Changing a minibinder against an ESAT-6-like protein

The target is an ESAT-6-like protein from Bacillales.

Target sequence: MNSSHVRALARVFQTASDDIKTEEFKLKQSVQNHADEWKGKARDKFDSALEEAGVLFQRHSDNLYNISRELESAANEVDRVREEIERQRELERLARLKER

Starting binder sequence: MEELRRAAIKLLKTSIRLVEVAREGGPPDKYLSKLVDDLREIAEFLKVISEDDDDEDESSEVIKKAEEILKEFEKQ

A model of the two together, with the target as the first chain:
Amino acid sequence: MNSSHVRALARVFQTASDDIKTEEFKLKQSVQNHADEWKGKARDKFDSALEEAGVLFQRHSDNLYNISRELESAANEVDRVREEIERQRELERLARLKER
Amino acid sequence: MEELRRAAIKLLKTSIRLVEVAREGGPPDKYLSKLVDDLREIAEFLKVISEDDDDEDESSEVIKKAEEILKEFEKQ
């Protein structure tokens, strides 16, 4: 797996995190737009479910964002290791040229 | 309620998609465990908010898919 693939994967998780935040925002706006349509026990159940949903949206988006960040860090490490290998190969090539 | 249910279905579909991405050669196994935990919580939430409604269309289908995936990962 190369760093390009790892970064592409990081973007997948970042986009998913952003989409979840957008869906939460849309849900809260929709609730505000319909605030007067509900009352009584149905509204109380809805408010409890909405609060629980908020926790889930936040937790899931945070988890996905963290995975994205860790994948970016891994991609940087892959690049660093590859650059070290290329440097060693070049030094070996130069050493052989001097022997000629 | 309908809008909440639709949002929860979308959240669950997203969680399913990401678990599938992770299985197919994505991130290390430690990330897969976190994704599976999220999937479990989201699926349970959707089941709870769907108990009052006999609508077995999209909610039922997505919950069933999530449960199939969770079985594959239970206690392995």

All structures and binding changes here were predicted by computer, and none was measured.

The M1Y/E41W mutant was predicted to bind far more weakly than the starting design. The binder's Met1 had rested against the target's Trp38 and Phe46, and its Glu41 had formed a salt bridge with the target's Arg59. Tryptophan cannot supply that charge, but the mutant could not be placed reliably on the target, so neither change could be singled out.

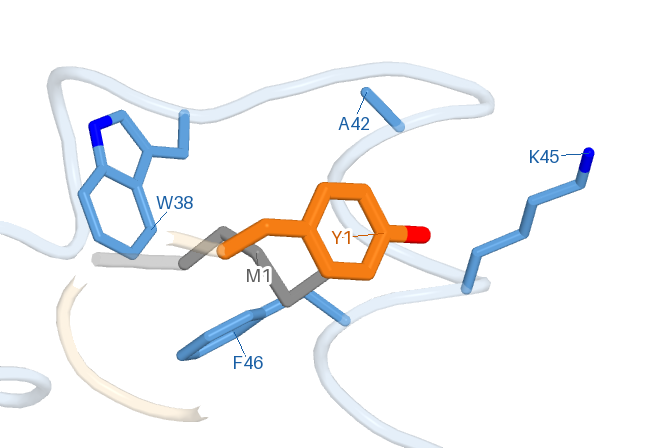
M1Y beside the target's Trp38 and Phe46, with the old side chain in gray, the new one in orange and target residues in blue. Dashes in these pictures mark polar contacts in a single prediction; the description keeps to bonds found in a majority of the models.

When L11H, D38P and I42V were modeled together, the complex was destabilized and its arrangement became uncertain. All three original side chains had met the target's His60, with Leu11 also reaching Ile20 and Phe57, and Asp38 hydrogen-bonding to His60 and Asn63. Proline cannot make those bonds and tends to break helices, which may have contributed.

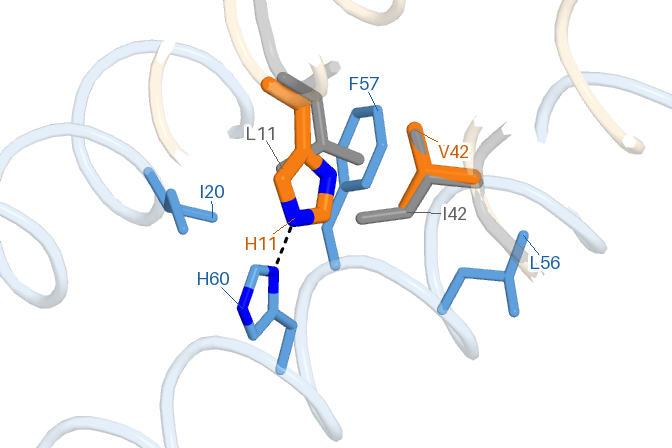
L11H and I42V with the target's Ile20, Leu56, Phe57 and His60.

With L4R and L18R, predicted binding worsened sharply, and no dependable model of the complex emerged. On the binder's first helix, Leu4 had lain against the target's Phe46 and Ala49, and Leu18 against Phe13, Ala16 and Leu64. Long, charged arginines were probably hard to accommodate on these nonpolar patches.

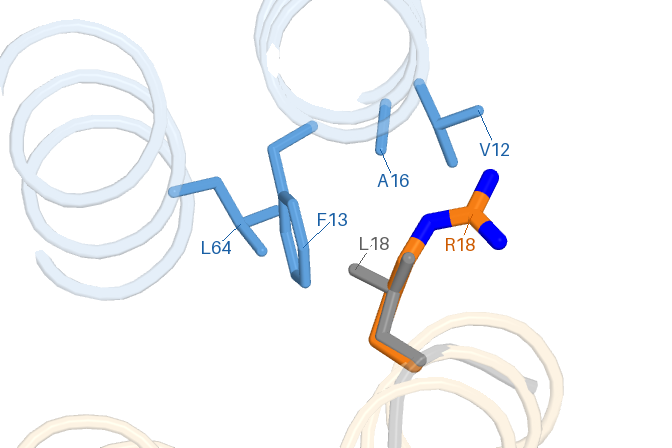
L18R with the target's Val12, Phe13, Ala16 and Leu64.

The M1L/P27Y mutant was a weaker predicted binder than the starting design. Both changes fell in binder loops, where Met1 had touched the target's Trp38 and Phe46, and Pro27 its Leu9. The new side chains could also pack against nonpolar surfaces, and with the binding geometry unresolved, the loss went unexplained.

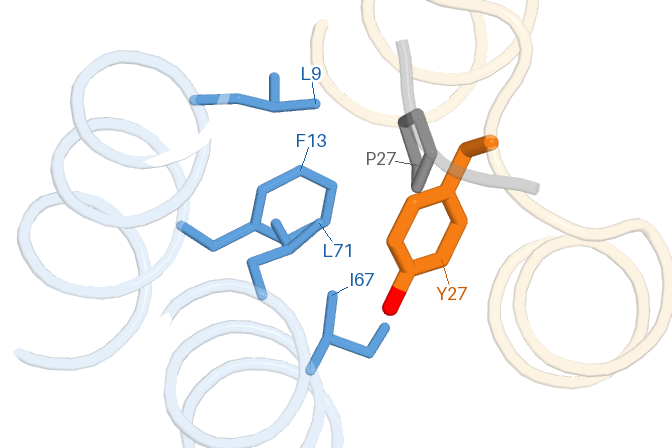
P27Y with the target's Leu9, Phe13, Ile67 and Leu71.

Modeling K10P, P27A and E41A destabilized the complex and left the binder's position in doubt. The binder's Lys10 and Glu41 had formed salt bridges with the target's Glu23 and Arg59, while Pro27 had touched Leu9. Removing both charges and putting proline inside the first helix were plausible causes.

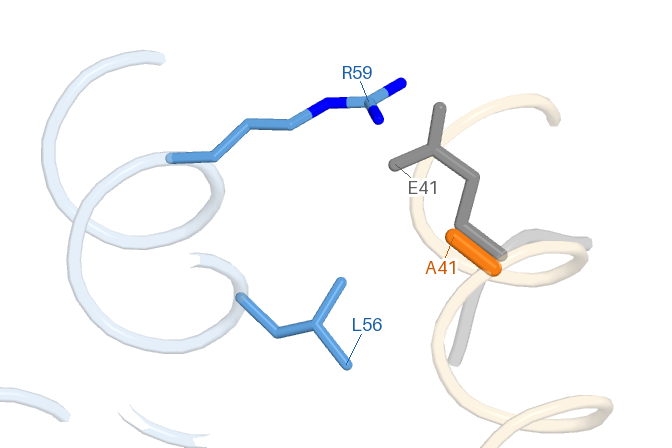
E41A with the target's Leu56 and Arg59.

For G26Q, computed binding worsened, again without a trustworthy structure. The binder's Gly26, in the loop between its helices, had only grazed the target's Met1, so contacts offered little explanation. Glycine permits backbone angles that other residues resist, and the turn may have needed that freedom.

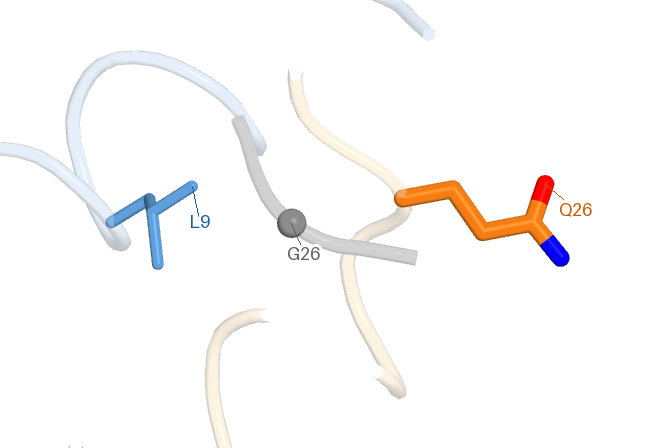
G26Q near the target's Leu9.

The A7V/S15Y mutant was also predicted to bind more weakly. On the binder's first helix, Ala7 had brushed the target's Leu27 and Phe57, and Ser15 its His60. Larger side chains may have crowded this face, though the model was too uncertain to show a clash.

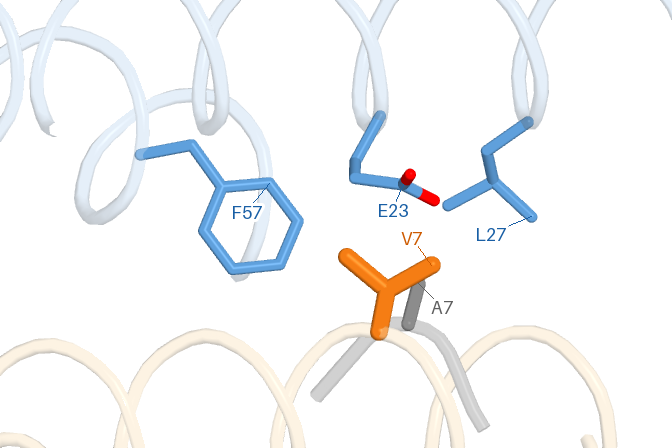
A7V with the target's Glu23, Leu27 and Phe57.

When G25N and E41D were modeled, the complex was stabilized, and this mutant became the best design so far. At the end of the first helix, Gly25 had hardly touched the target, whereas Asn25 hydrogen-bonded to its His5 and packed against Leu9. On the second helix, the shorter Asp41 kept the salt bridge to the target's Arg59 and also lay against it. The binder's Ala7, Leu11 and Thr14 gained contact with the target's Phe57, Leu56 and Ile20, respectively. This suggested a closer overall fit, to which either change could have contributed.

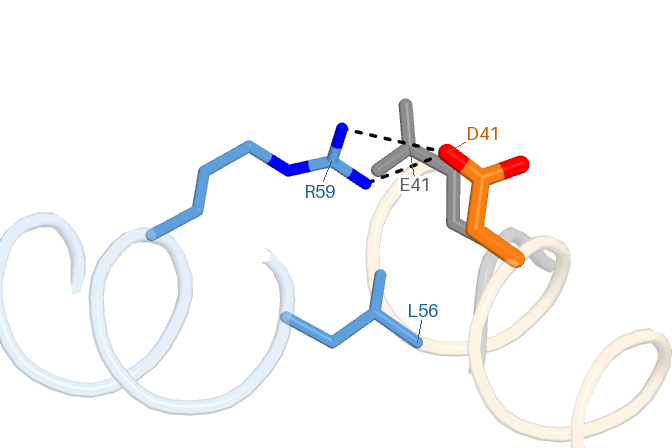
E41D with the target's Leu56 and Arg59.

With M1S, D38E and F45Q added, predicted binding fell steeply, and the binder had no well-defined placement. Its Met1 had packed against the target's Phe46, and its Phe45 against Ala49, Glu52, Ala53 and Leu56. Asp38 had paired with the target's Arg59 and hydrogen-bonded to His60 and Asn63. The changes gave up nonpolar bulk and lengthened a well-connected acid, and either could have been costly.

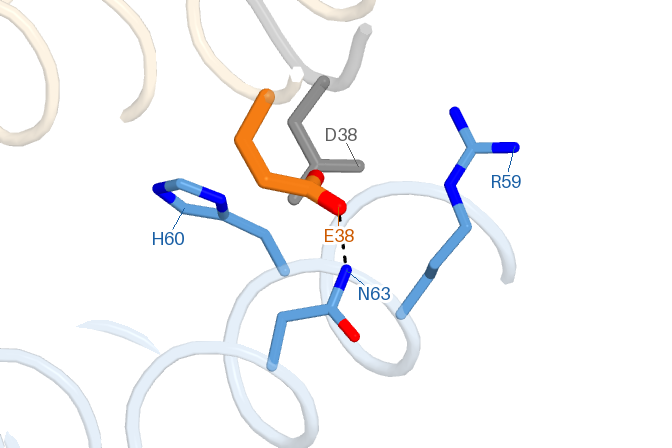
D38E with the target's Arg59, His60 and Asn63.

The Y31H mutant was about level with the best design so far in predicted binding and was not kept. Like tyrosine, histidine on the binder's second helix packed against the target's Ile67 and Glu70 and hydrogen-bonded to Glu70. One polar ring apparently stood in for another, although the binder's Asn25 lost its bond to the target's His5.

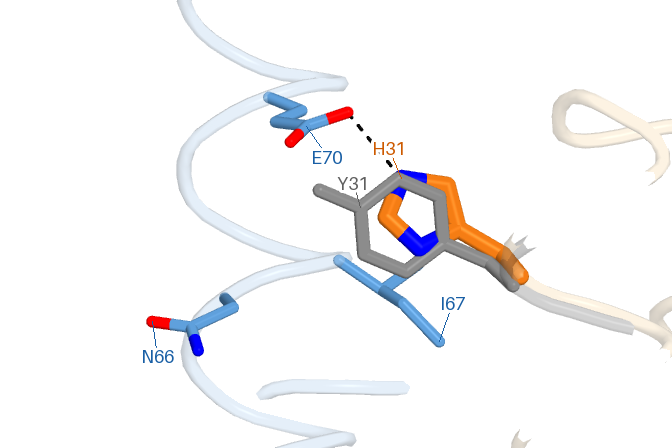
Y31H with the target's Asn66, Ile67 and Glu70.

When L18Q was modeled, the complex was stabilized, and the change was carried forward. The binder's Gln18 met the same target residues as leucine had: Phe13, Ala16 and Leu64. Nearby, the binder's Val21 gained contact with the target's Val12 and Phe13, while its Leu35 lost contact with Phe13. Unlike the arginine tried earlier, glutamine is neutral and close to leucine in size. It may have let the helix settle differently, but the contacts did not fully explain the gain.

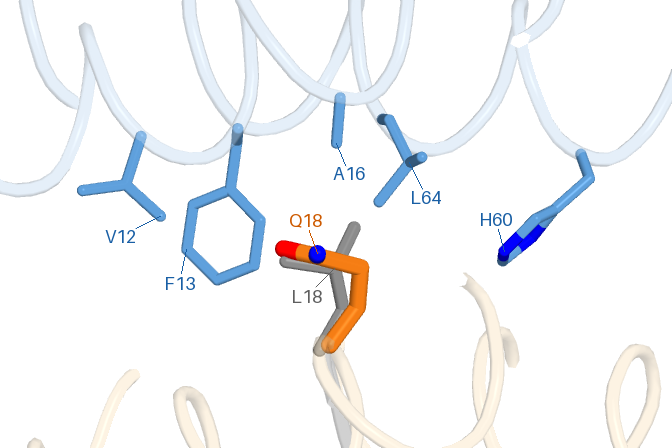
L18Q with the target's Val12, Phe13, Ala16, His60 and Leu64.

With Y31H in this new background, computed binding held steady. The binder's His31 preserved the packing against the target's Ile67 and Glu70 and the hydrogen bond to Glu70. Its Met1 also regained contact with the target's Trp38, to no evident benefit, and tyrosine stayed.

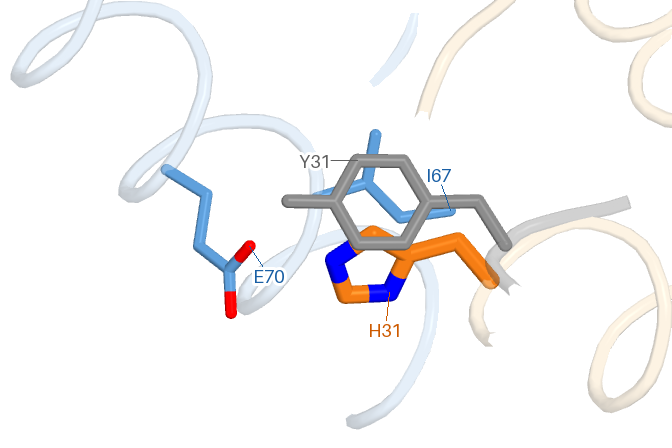
Y31H with the target's Ile67 and Glu70.

The E56P mutant was essentially no different in predicted binding and was set aside. Position 56 lay in a binder loop, where neither glutamate nor proline made lasting contact with the target. A loop away from the interface probably had little to lose or gain from stiffening.

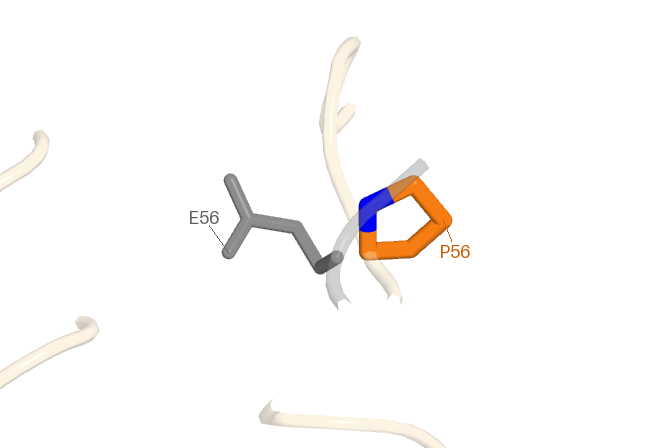
E56P, with no target residue close enough to be drawn.

Modeling E3I, K30H and V36L together stabilized the complex, giving a new best design so far. Glu3, on the binder's first helix, had only skimmed the target's Leu27, Ser30 and His34, whereas Ile3 packed against Ser30 and His34. On the second helix, His30 gave up the salt bridge from Lys30 to the target's Glu70, and position 36 made no stable contact as valine or leucine. The isoleucine's packing was the most visible gain, but it was not tested alone.

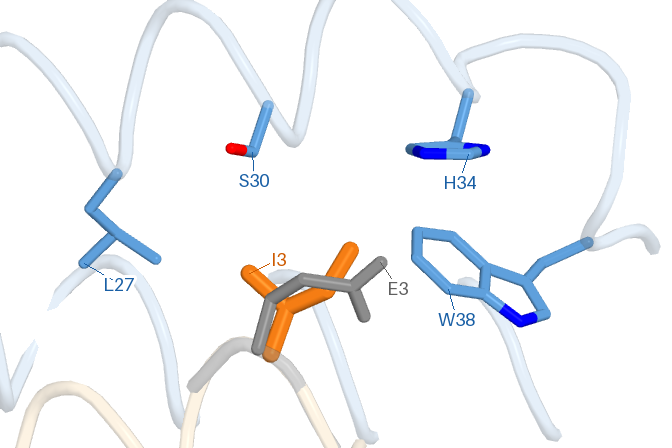
E3I with the target's Leu27, Ser30, His34 and Trp38.

With I3Q, I42V and D52Q, predicted binding worsened. The binder's Gln3 traded isoleucine's packing for a hydrogen bond to the target's Ser30, and neighboring Leu4 lost contact with the target's Leu27. Ile42 had packed against the target's Leu56 and His60, but the smaller valine scarcely reached Leu56. Position 52, in a loop, remained off the interface. Poorer packing on both helices was the likeliest cause.

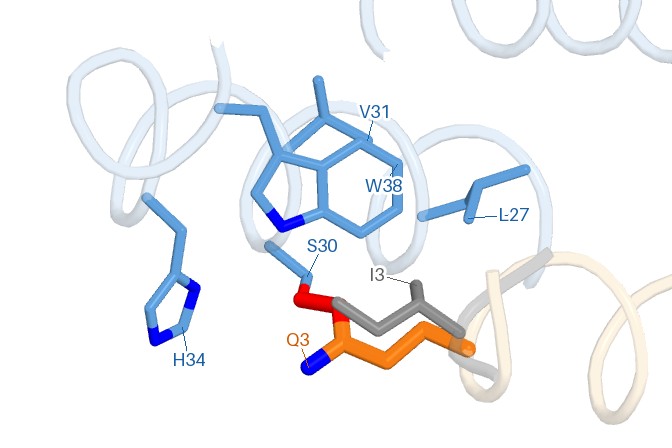
I3Q with the target's Leu27, Ser30, Val31, His34 and Trp38.

The Y31H mutant of the updated design again matched its parent in predicted binding and was not adopted. The binder's Tyr31 now reached the target's Leu71 as well as Ile67 and Glu70. Histidine missed Leu71 but kept the rest, including the hydrogen bond, suggesting that the extra reach mattered little.

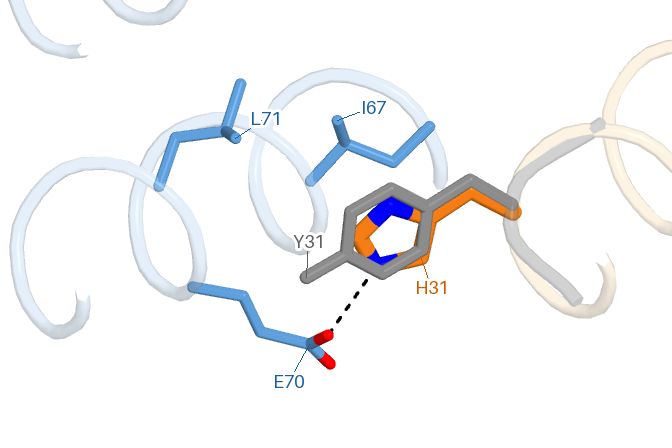
Y31H with the target's Ile67, Glu70 and Leu71.

When Y31N and D38E were modeled, the complex was destabilized. The binder's Asn31 still touched the target's Ile67 and hydrogen-bonded to Glu70, but no longer packed against Glu70 or Leu71. Glu38 kept the hydrogen bonds to the target's His60 and Asn63 and added packing against Asn63, yet lost the salt bridge to Arg59. The binder's Ile42 also slipped off the target's Leu56. Losing the ring, repositioning the charge, or both could have been responsible.

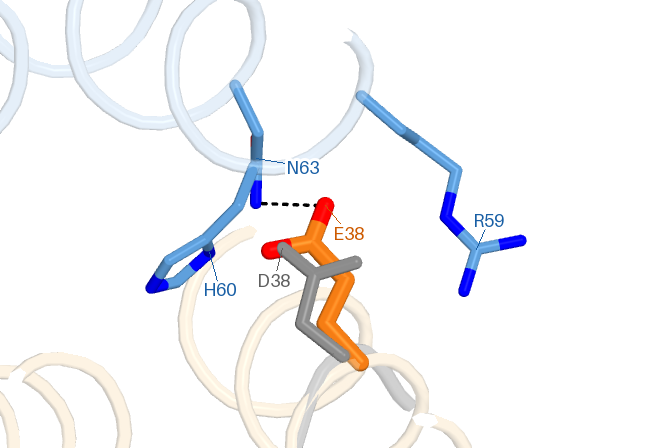
D38E with the target's Arg59, His60 and Asn63.

For L11W, computed binding worsened greatly. Tryptophan retained leucine's contacts with the target's Ile20, Leu56, Phe57 and His60 and even added a hydrogen bond to His60. However, the binder's Ala7 lost the target's Phe57, and its Ile42 lost Leu56. The bulky ring probably wedged the surfaces apart, showing how a residue can gain an interaction at its neighbors' expense.

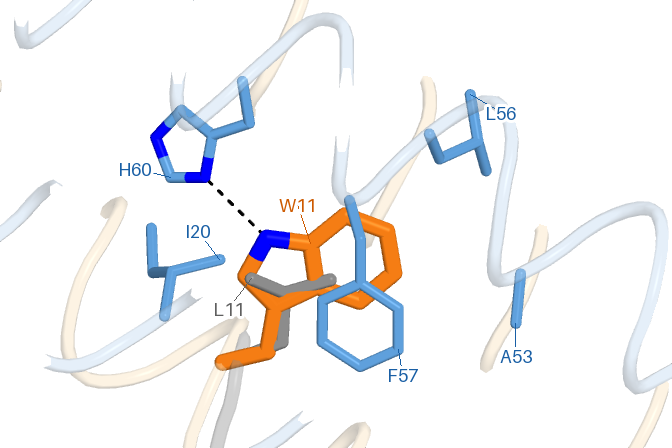
L11W with the target's Ile20, Ala53, Leu56, Phe57 and His60.

The P27M/D52G mutant was predicted to bind more strongly than the best design so far, and both changes were kept. The binder's Pro27 no longer made consistent contact, whereas Met27 reached from the loop to the target's Leu9, Phe13 and Leu71. The binder's Leu35 regained the target's Phe13, while Tyr31 gave up Leu71. Position 52 stayed clear of the target, making methionine the likelier, though unproven, source of the gain. Its flexible chain may have suited this patch better than the rigid tyrosine or short alanine tried in earlier combinations.

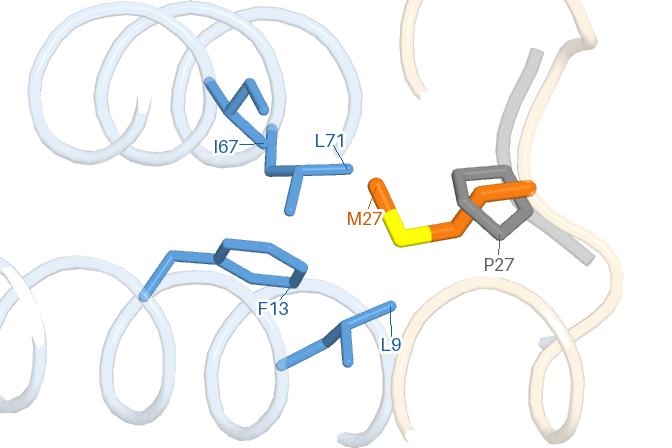
P27M with the target's Leu9, Phe13, Ile67 and Leu71.

That mutant was the best design overall, carrying E3I, L18Q, G25N, P27M, K30H, V36L, E41D and D52G. It had a confidently modeled interface and was predicted to bind far more strongly than the starting design.

Final binder sequence: MEILRRAAIKLLKTSIRQVEVARENGMPDHYLSKLLDDLRDIAEFLKVISEGDDDEDESSEVIKKAEEILKEFEKQ

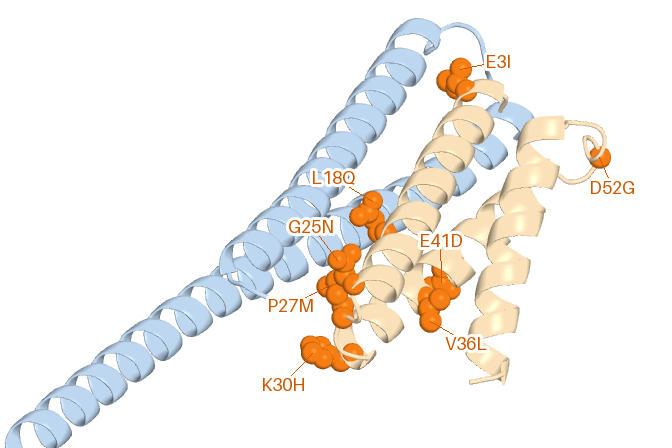
The whole final complex, with the target in pale blue, the binder in pale orange and side chains that differ from the start as orange spheres.

Taken together, the predictions favored a binder with closely fitted nonpolar side chains along the target's helices. Binder Ile3 and Leu4 covered the region around the target's Phe46, Leu11 sat among Ile20, Leu56, Phe57 and His60, and Ile42 and Phe45 lay against Leu56. Toward the other end, binder Val21, Met27 and Leu35 gathered around the target's Phe13, where neutral glutamine was preferred to leucine at position 18.

The favored polar partners were binder Lys10 for the target's Glu23, the short acids Asp38 and Asp41 for Arg59, and Asn25 for His5, with Asp38 also bonding to His60 and Asn63. A hydrogen-bonding ring at binder position 31, either tyrosine or histidine, suited the target's Ile67 and Glu70.

The clearest changes to avoid in the binder were tryptophan at position 11 and glutamine in place of Gly26, each tested alone. Evidence from combined changes also argued against prolines within the helices, arginines on nonpolar patches, extra bulk at positions 7 and 15, glutamate at 38, and smaller or more polar side chains at 3, 42 and 45.